Shaping a minibinder for a DUF302 protein

The target is a DUF302 domain-containing protein from Ktedonobacterales, possibly just one domain of it. Its binding site is a largely polar surface of helices and loops. The binding effects described here are all predictions, drawn from computed structures rather than measurements.

Target sequence: MSPSEQQVLVDHVVVETTQSFERVTEAFEGQIGRKGHEAYQNVVTSSRTLEEFTQGIEQLLGSSEFMEFLALDHGAWFSRLVHPLKAKLYIIGNPLIAQHFEKYSAQAGLYVPIRVLLYENARGNTCLSYDRPSSLLQVCAVTEEEFVQTAADLDQKVAHLVQKAASQIR

Starting binder, a helical design of 83 residues: SLEELKKKLKKELLKIFRKLKKIQKIINELEYPVLQAILSAQAKGESPETVKALEDILEVLYDEDDEVEAAIEEVNDAIDALK

Computed backbone of the complex, before any changes:
Amino acid sequence: MSPSEQQVLVDHVVVETTQSFERVTEAFEGQIGRKGHEAYQNVVTSSRTLEEFTQGIEQLLGSSEFMEFLALDHGAWFSRLVHPLKAKLYIIGNPLIAQHFEKYSAQAGLYVPIRVLLYENARGNTCLSYDRPSSLLQVCAVTEEEFVQTAADLDQKVAHLVQKAASQIR
Amino acid sequence: SLEELKKKLKKELLKIFRKLKKIQKIINELEYPVLQAILSAQAKGESPETVKALEDILEVLYDEDDEVEAAIEEVNDAIDALK
């Protein structure tokens, strides 16, 4: 069986701010639930019903309705061994949102949870970058209204998280 | 019994937690349109008074969001104390 290949058009979003990398990461992290992978796994293994799972996940979410599944600090080793680099990748999501994609297409699991990269550019400014979820999820070819509306809502939630973290109002 | 009281208290605290999360969701969802209104008003050259009024509203929403988050933490601490 041969692989199938296709090009996919992605909406790539970058928000740039003059706020420091450290201030923007603090503002970003303060909006997401950061209880850790073990806390998530405990909810998965201990829940006997969808209601118990929902309650467990709700306790893991931040004010943005996202939780962190992984954070990779690219600069932690790179700055020490190569050259200065401020870049941190976050894998964030919400299983209570993801279910509305995955029940229609398992392929959605490639793109939820989502990736957001925070980094300092050559000007010394902080950037928050991500690929718009709805553009990525088009590969699933699902036209059901629930799927489409959930993708639009997810686009707005990540835009809000990113723009609030970049905001100079605080 | 003590164990029955703990179960009842935990159940009621979880109800309070859910209500607080619903309030936080409402506040959080209002923040984005106000932020977009500020950006639009600035781009259109709206009066400083209009921009300031919107900024004051956003600051209230951010303050209320923080207060609700603090309340959520207190409820979670109380739930943890019953384990």

The binder's first helix runs from the target's Gln55 and Glu58 to its His160 and Gln163, while the second lies against target Lys164, Ile169 and Arg170. Swaps are always in the binder. Each variant is built on and compared with the reference, the best design so far.

What happens when tyrosine 62 goes to serine? The result is a predicted loss. On the second helix, Tyr62 rests against target Lys164, Ile169 and Arg170, and its backbone hydrogen-bonds to Arg170. The small serine only grazes the last two, and binder Gln36 loses its hydrogen bond to target Gln163, so the ring seems to help seat this design.

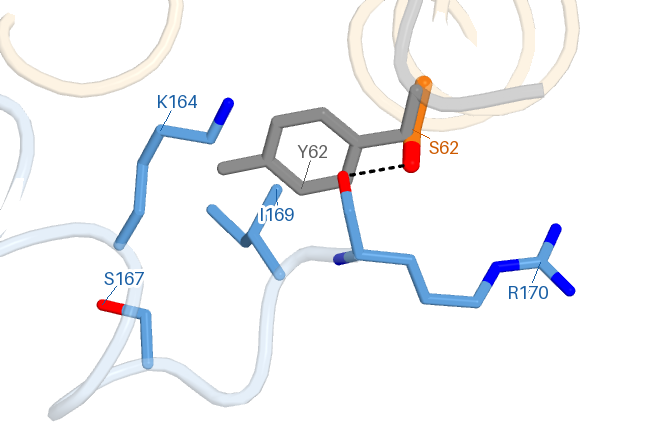
Tyrosine 62 to serine, with the old side chain gray, the new one orange, and target Lys164, Ser167, Ile169 and Arg170 blue. Each close-up shows one of several predicted models, with close polar atoms joined by dashes; the text goes by what most predictions agree on, which may be fewer bonds.

How does lysine 21 to leucine fare, on the first helix? It brings a predicted loss. Lys21 hydrogen-bonds to the backbone of target Leu61. Leucine cannot do that and leans on target Glu58 instead, probably a poor trade on a polar surface.

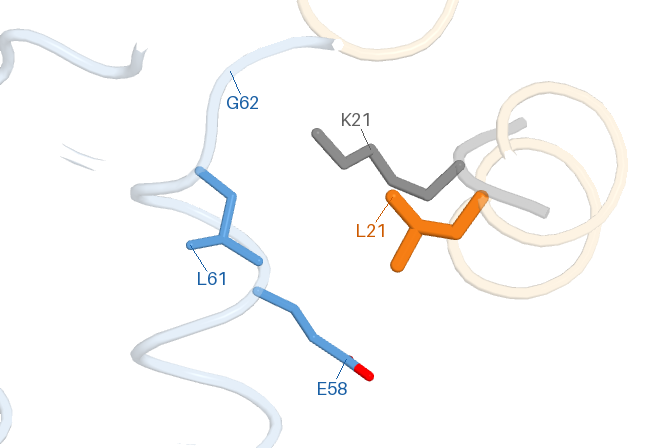
Lysine 21 to leucine, beside target Glu58, Leu61 and Gly62.

What about phenylalanine 17 to tyrosine with tyrosine 32 to phenylalanine? Together these first-helix swaps give a predicted loss. Tyr17 gains a hydrogen bond to the backbone of target Gln59 but gives up packing on Glu58. Phe32 keeps the old contacts with target Gln156, Ala159 and His160. Either the added hydroxyl or the missing one could be responsible.

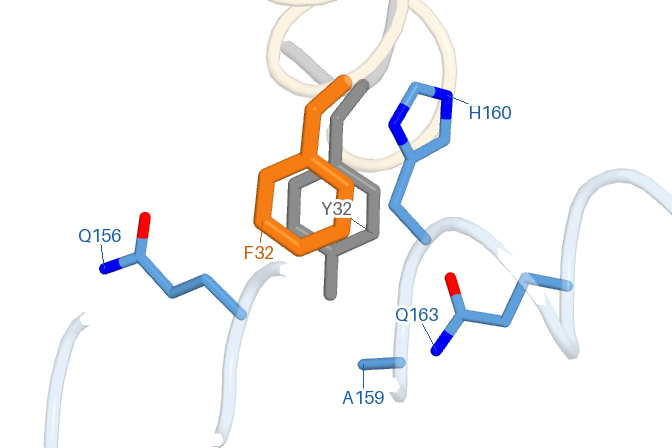
Tyrosine 32 to phenylalanine, beside target Gln156, Ala159, His160 and Gln163.

How do arginine 18 to glutamate and glutamate 31 to glutamine compare? A predicted loss follows. Arg18 forms a salt bridge with target Glu58, whereas glutamate sets like charges side by side. Further along the helix, Gln31 reduces a salt bridge with target Lys164 to a hydrogen bond. Both swaps undo a charge pair, and both may contribute.

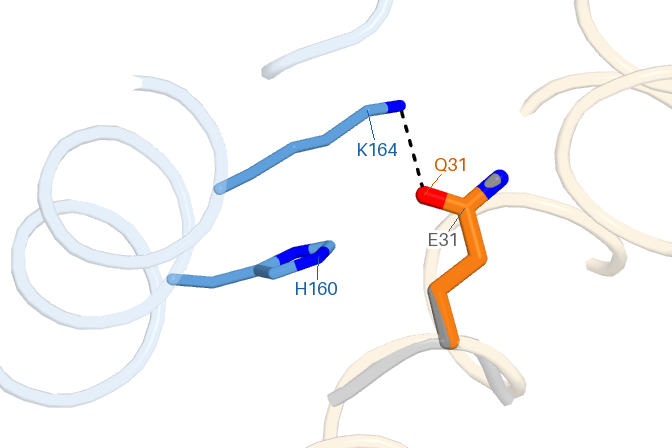
Glutamate 31 to glutamine, beside target His160 and Lys164.

What comes of tyrosine 32 to isoleucine with glutamine 36 to threonine? The predicted loss is large. In the reference, the ring covers target Gln156, Ala159 and His160, and Gln36 hydrogen-bonds to target Gln163. The variant cannot be placed reliably on the target, so its contacts are unknown. The shorter, branched side chains may simply lack the reach.

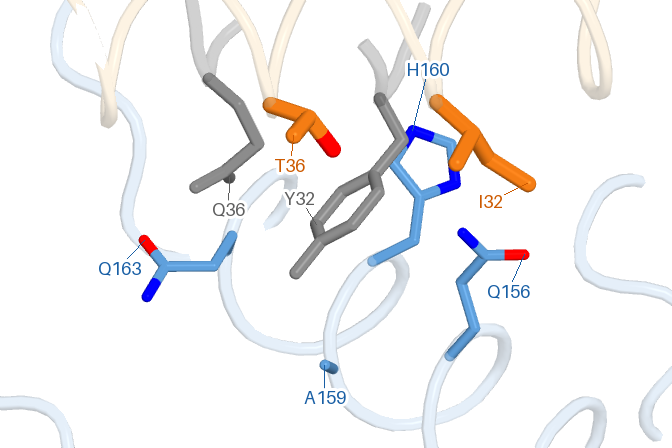
Tyrosine 32 to isoleucine and glutamine 36 to threonine, with target Gln156, Ala159, His160 and Gln163.

And phenylalanine 17 to tyrosine with lysine 25 to histidine? This pair gives a large predicted loss, with no trustworthy model of the complex. Phe17 had packed on target Glu58 and Gln59, and Lys25 had paired with target Glu65, though near the like charge of target Lys157. Mostly neutral histidine would likely forfeit that salt bridge, but Tyr17 is also suspect, having appeared in an earlier losing pair.

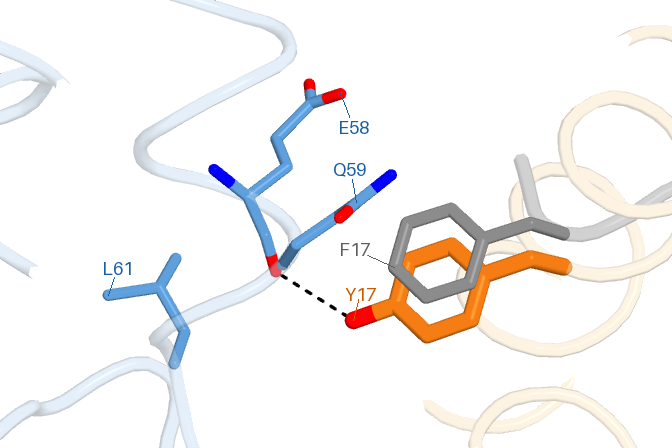
Phenylalanine 17 to tyrosine, with target Glu58, Gln59 and Leu61.

What do tyrosine 32 to tryptophan and glutamate 69 to glutamine do? They yield a predicted gain, and both enter the reference. The broader ring keeps the tyrosine's contacts and extends to target Gln163. On the second helix, position 69 goes from no steady contact to brushing the target loop from Leu61 to Ser63, while binder Asn76 now packs on target Gln59 and hydrogen-bonds to its backbone. This variant alone cannot divide the credit.

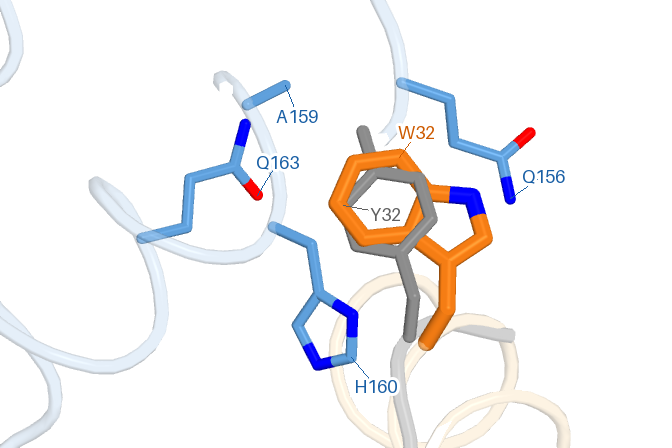
Tyrosine 32 to tryptophan, beside target Gln156, Ala159, His160 and Gln163.

How does tyrosine 62 to serine fare in this reference? Here it is a predicted gain and is carried forward. Serine trades the ring's contacts for a hydrogen bond to target Gln168, while binder Leu35 settles against target His160 and Lys164, and binder Glu31 packs on Lys164. The same swap was a predicted loss earlier, so the changes at 32 and 69 may have shifted how the binder sits, making the ring dispensable.

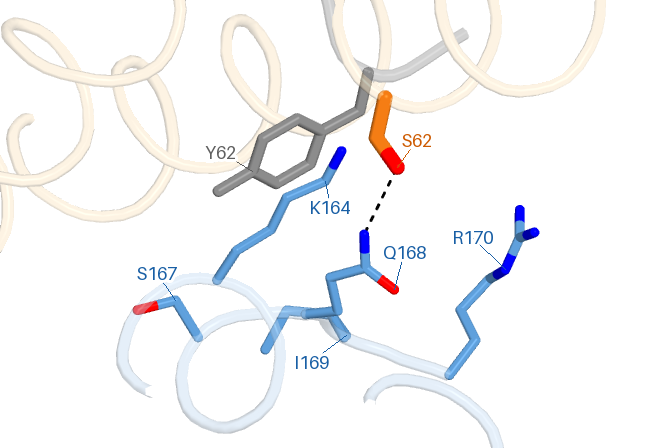
Tyrosine 62 to serine, beside target Lys164, Ser167, Gln168, Ile169 and Arg170.

What follows from isoleucine 57 to alanine with aspartate 65 to glutamate? These second-helix swaps produce a predicted loss. Position 57 has no steady target contact either way. The longer Glu65 keeps the salt bridge to target Lys164 and adds packing on Ser63, but binder Glu73 loses its bridge to target Lys35. That lost pair, or poorer packing within the binder around alanine, could be the cause.

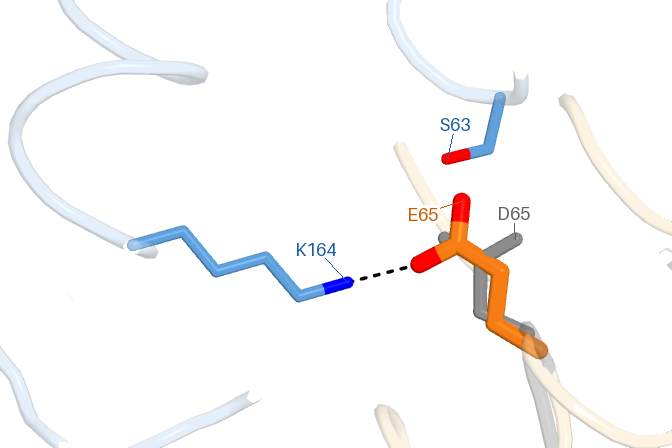
Aspartate 65 to glutamate, beside target Ser63 and Lys164.

What about lysine 21 to tryptophan with glutamate 73 to lysine? Predicted binding is about level, and the reference stays. Lys21, which by now pairs with target Glu65, gives way to a ring lying along target Leu61, Gly62, Ser63 and Glu65. Lys73 abandons the salt bridge to target Lys35. The new packing may offset the lost charge pairs.

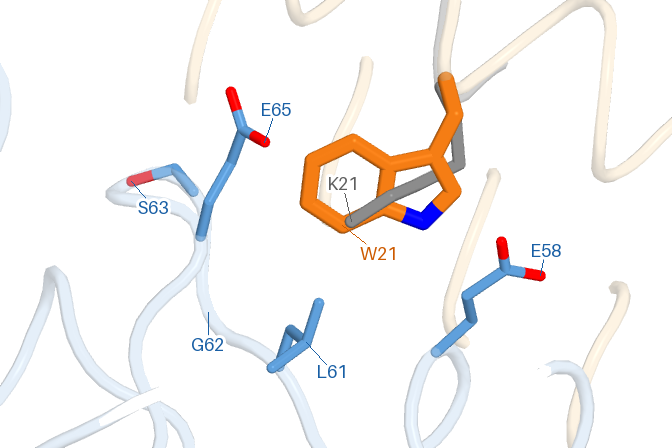
Lysine 21 to tryptophan, beside target Glu58, Leu61, Gly62, Ser63 and Glu65.

How do lysine 10 to leucine and glutamate 31 to histidine perform? A large predicted loss results. Neither residue at 10 holds a target contact. His31 still hydrogen-bonds to target His160 and touches Lys164, but the salt bridge is gone, and binder Leu35 slips off both residues. As with Gln31, the missing negative charge is a plausible cause, though neither swap at 31 is tested alone.

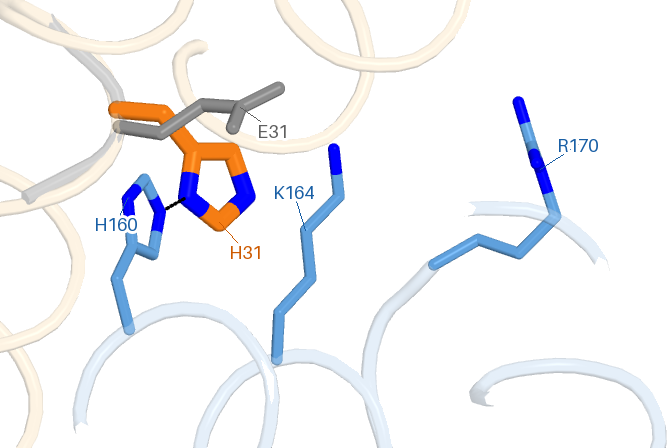
Glutamate 31 to histidine, with target His160, Lys164 and Arg170.

What if the only swap is tryptophan 32 to tyrosine? Going back is a predicted loss. Tyrosine still covers target Gln156, Ala159 and His160 but falls short of Gln163, and binder Asn76 loses a hydrogen bond to target Gln59. This isolates a benefit of tryptophan, probably from its wider face.

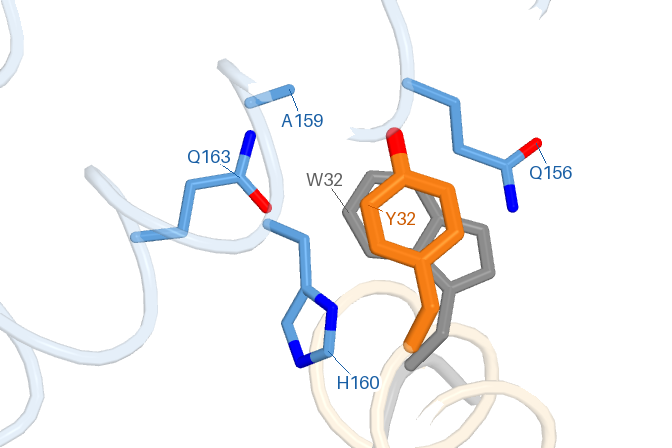
Tryptophan 32 to tyrosine, beside target Gln156, Ala159, His160 and Gln163.

What do leucine 14 to tryptophan and aspartate 80 to asparagine bring? The pair makes a predicted gain and joins the reference. Leu14, on the first helix, hardly reaches target Gln55, whereas tryptophan packs on both Gln55 and Gln59, with binder Phe17 giving up its Gln59 contact. On the second helix, asparagine turns a faint touch on Gln59 into a hydrogen bond. Glutamine suits both a flat ring and a partner amide, so either swap may help.

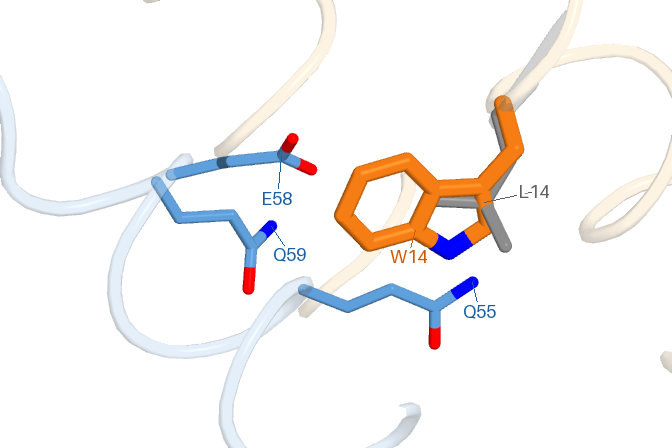
Leucine 14 to tryptophan, beside target Gln55, Glu58 and Gln59.

How about glutamate 29 to lysine with asparagine 76 to serine? There is little predicted change, so neither is kept. Position 29 makes no steady target contact with either charge. Ser76 still hydrogen-bonds to target Gln59 but no longer packs on it. Binder Phe17 regains its contact there, while binder Glu73 loses its bridge to target Lys35.

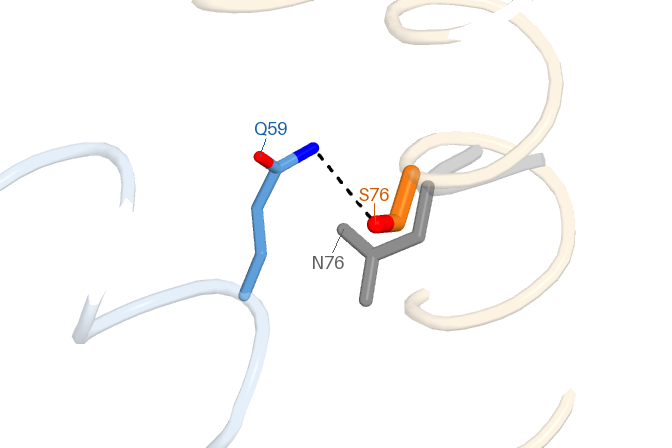
Asparagine 76 to serine, from the paired variant, beside target Gln59.

And asparagine 76 to serine alone? Predicted binding again holds about steady, and the reference is unchanged. The same contacts shift, suggesting that either polar side chain serves at 76 and that the charge at 29 matters little.

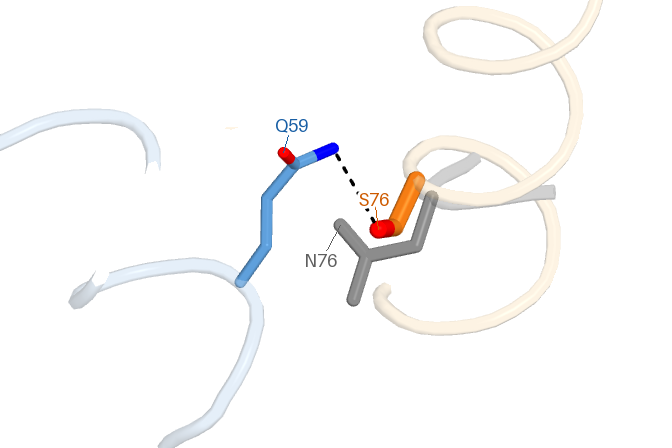
Asparagine 76 to serine, as a single swap, beside target Gln59.

The best design carries leucine 14 to tryptophan, tyrosine 32 to tryptophan, tyrosine 62 to serine, glutamate 69 to glutamine and aspartate 80 to asparagine. It shows a large predicted gain over the start, and its interface is modeled with confidence.

Final binder: SLEELKKKLKKELWKIFRKLKKIQKIINELEWPVLQAILSAQAKGESPETVKALEDILEVLSDEDDEVQAAIEEVNDAINALK

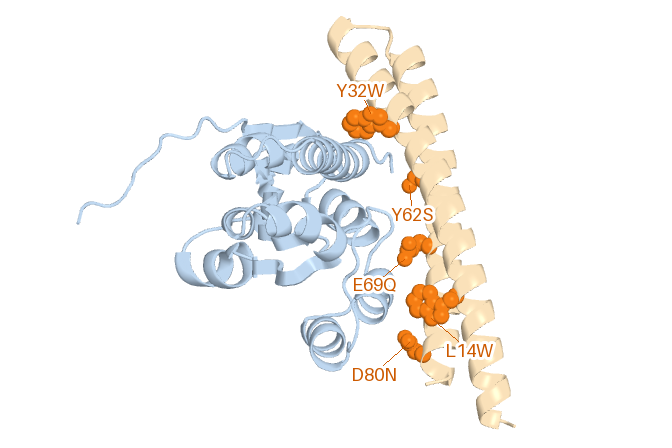
The final complex, with the target pale blue, the binder pale orange, and side chains that differ from the start as orange spheres.

For this target, the predictions favor broad rings on the first helix, surrounded by matched charges and hydrogen bonds. The clearest preference is tryptophan at binder position 32, across target Gln156, Ala159, His160 and Gln163, with binder Leu35 and Gln36 alongside. At the other end, binder Trp14 and Asn80 are favored as a pair around target Gln59, where binder position 76 accepts asparagine or serine. Binder Gln69 meets the target loop at Gly62 and Ser63, and serine is preferred at binder position 62 only in the design that already has Trp32 and Gln69.

The favored design also sets binder Arg18 against target Glu58, binder Lys21 against target Glu65, binder Glu31 and Asp65 against target Lys164, and binder Glu73 against target Lys35, although the pairs at 21 and 73 can be given up together when tryptophan fills 21. The predictions argue against a smaller side chain at 32 or leucine at 21. On evidence from paired swaps alone, they also discourage tyrosine at 17, an acid at 18, histidine at 25 and removing the negative charge at 31.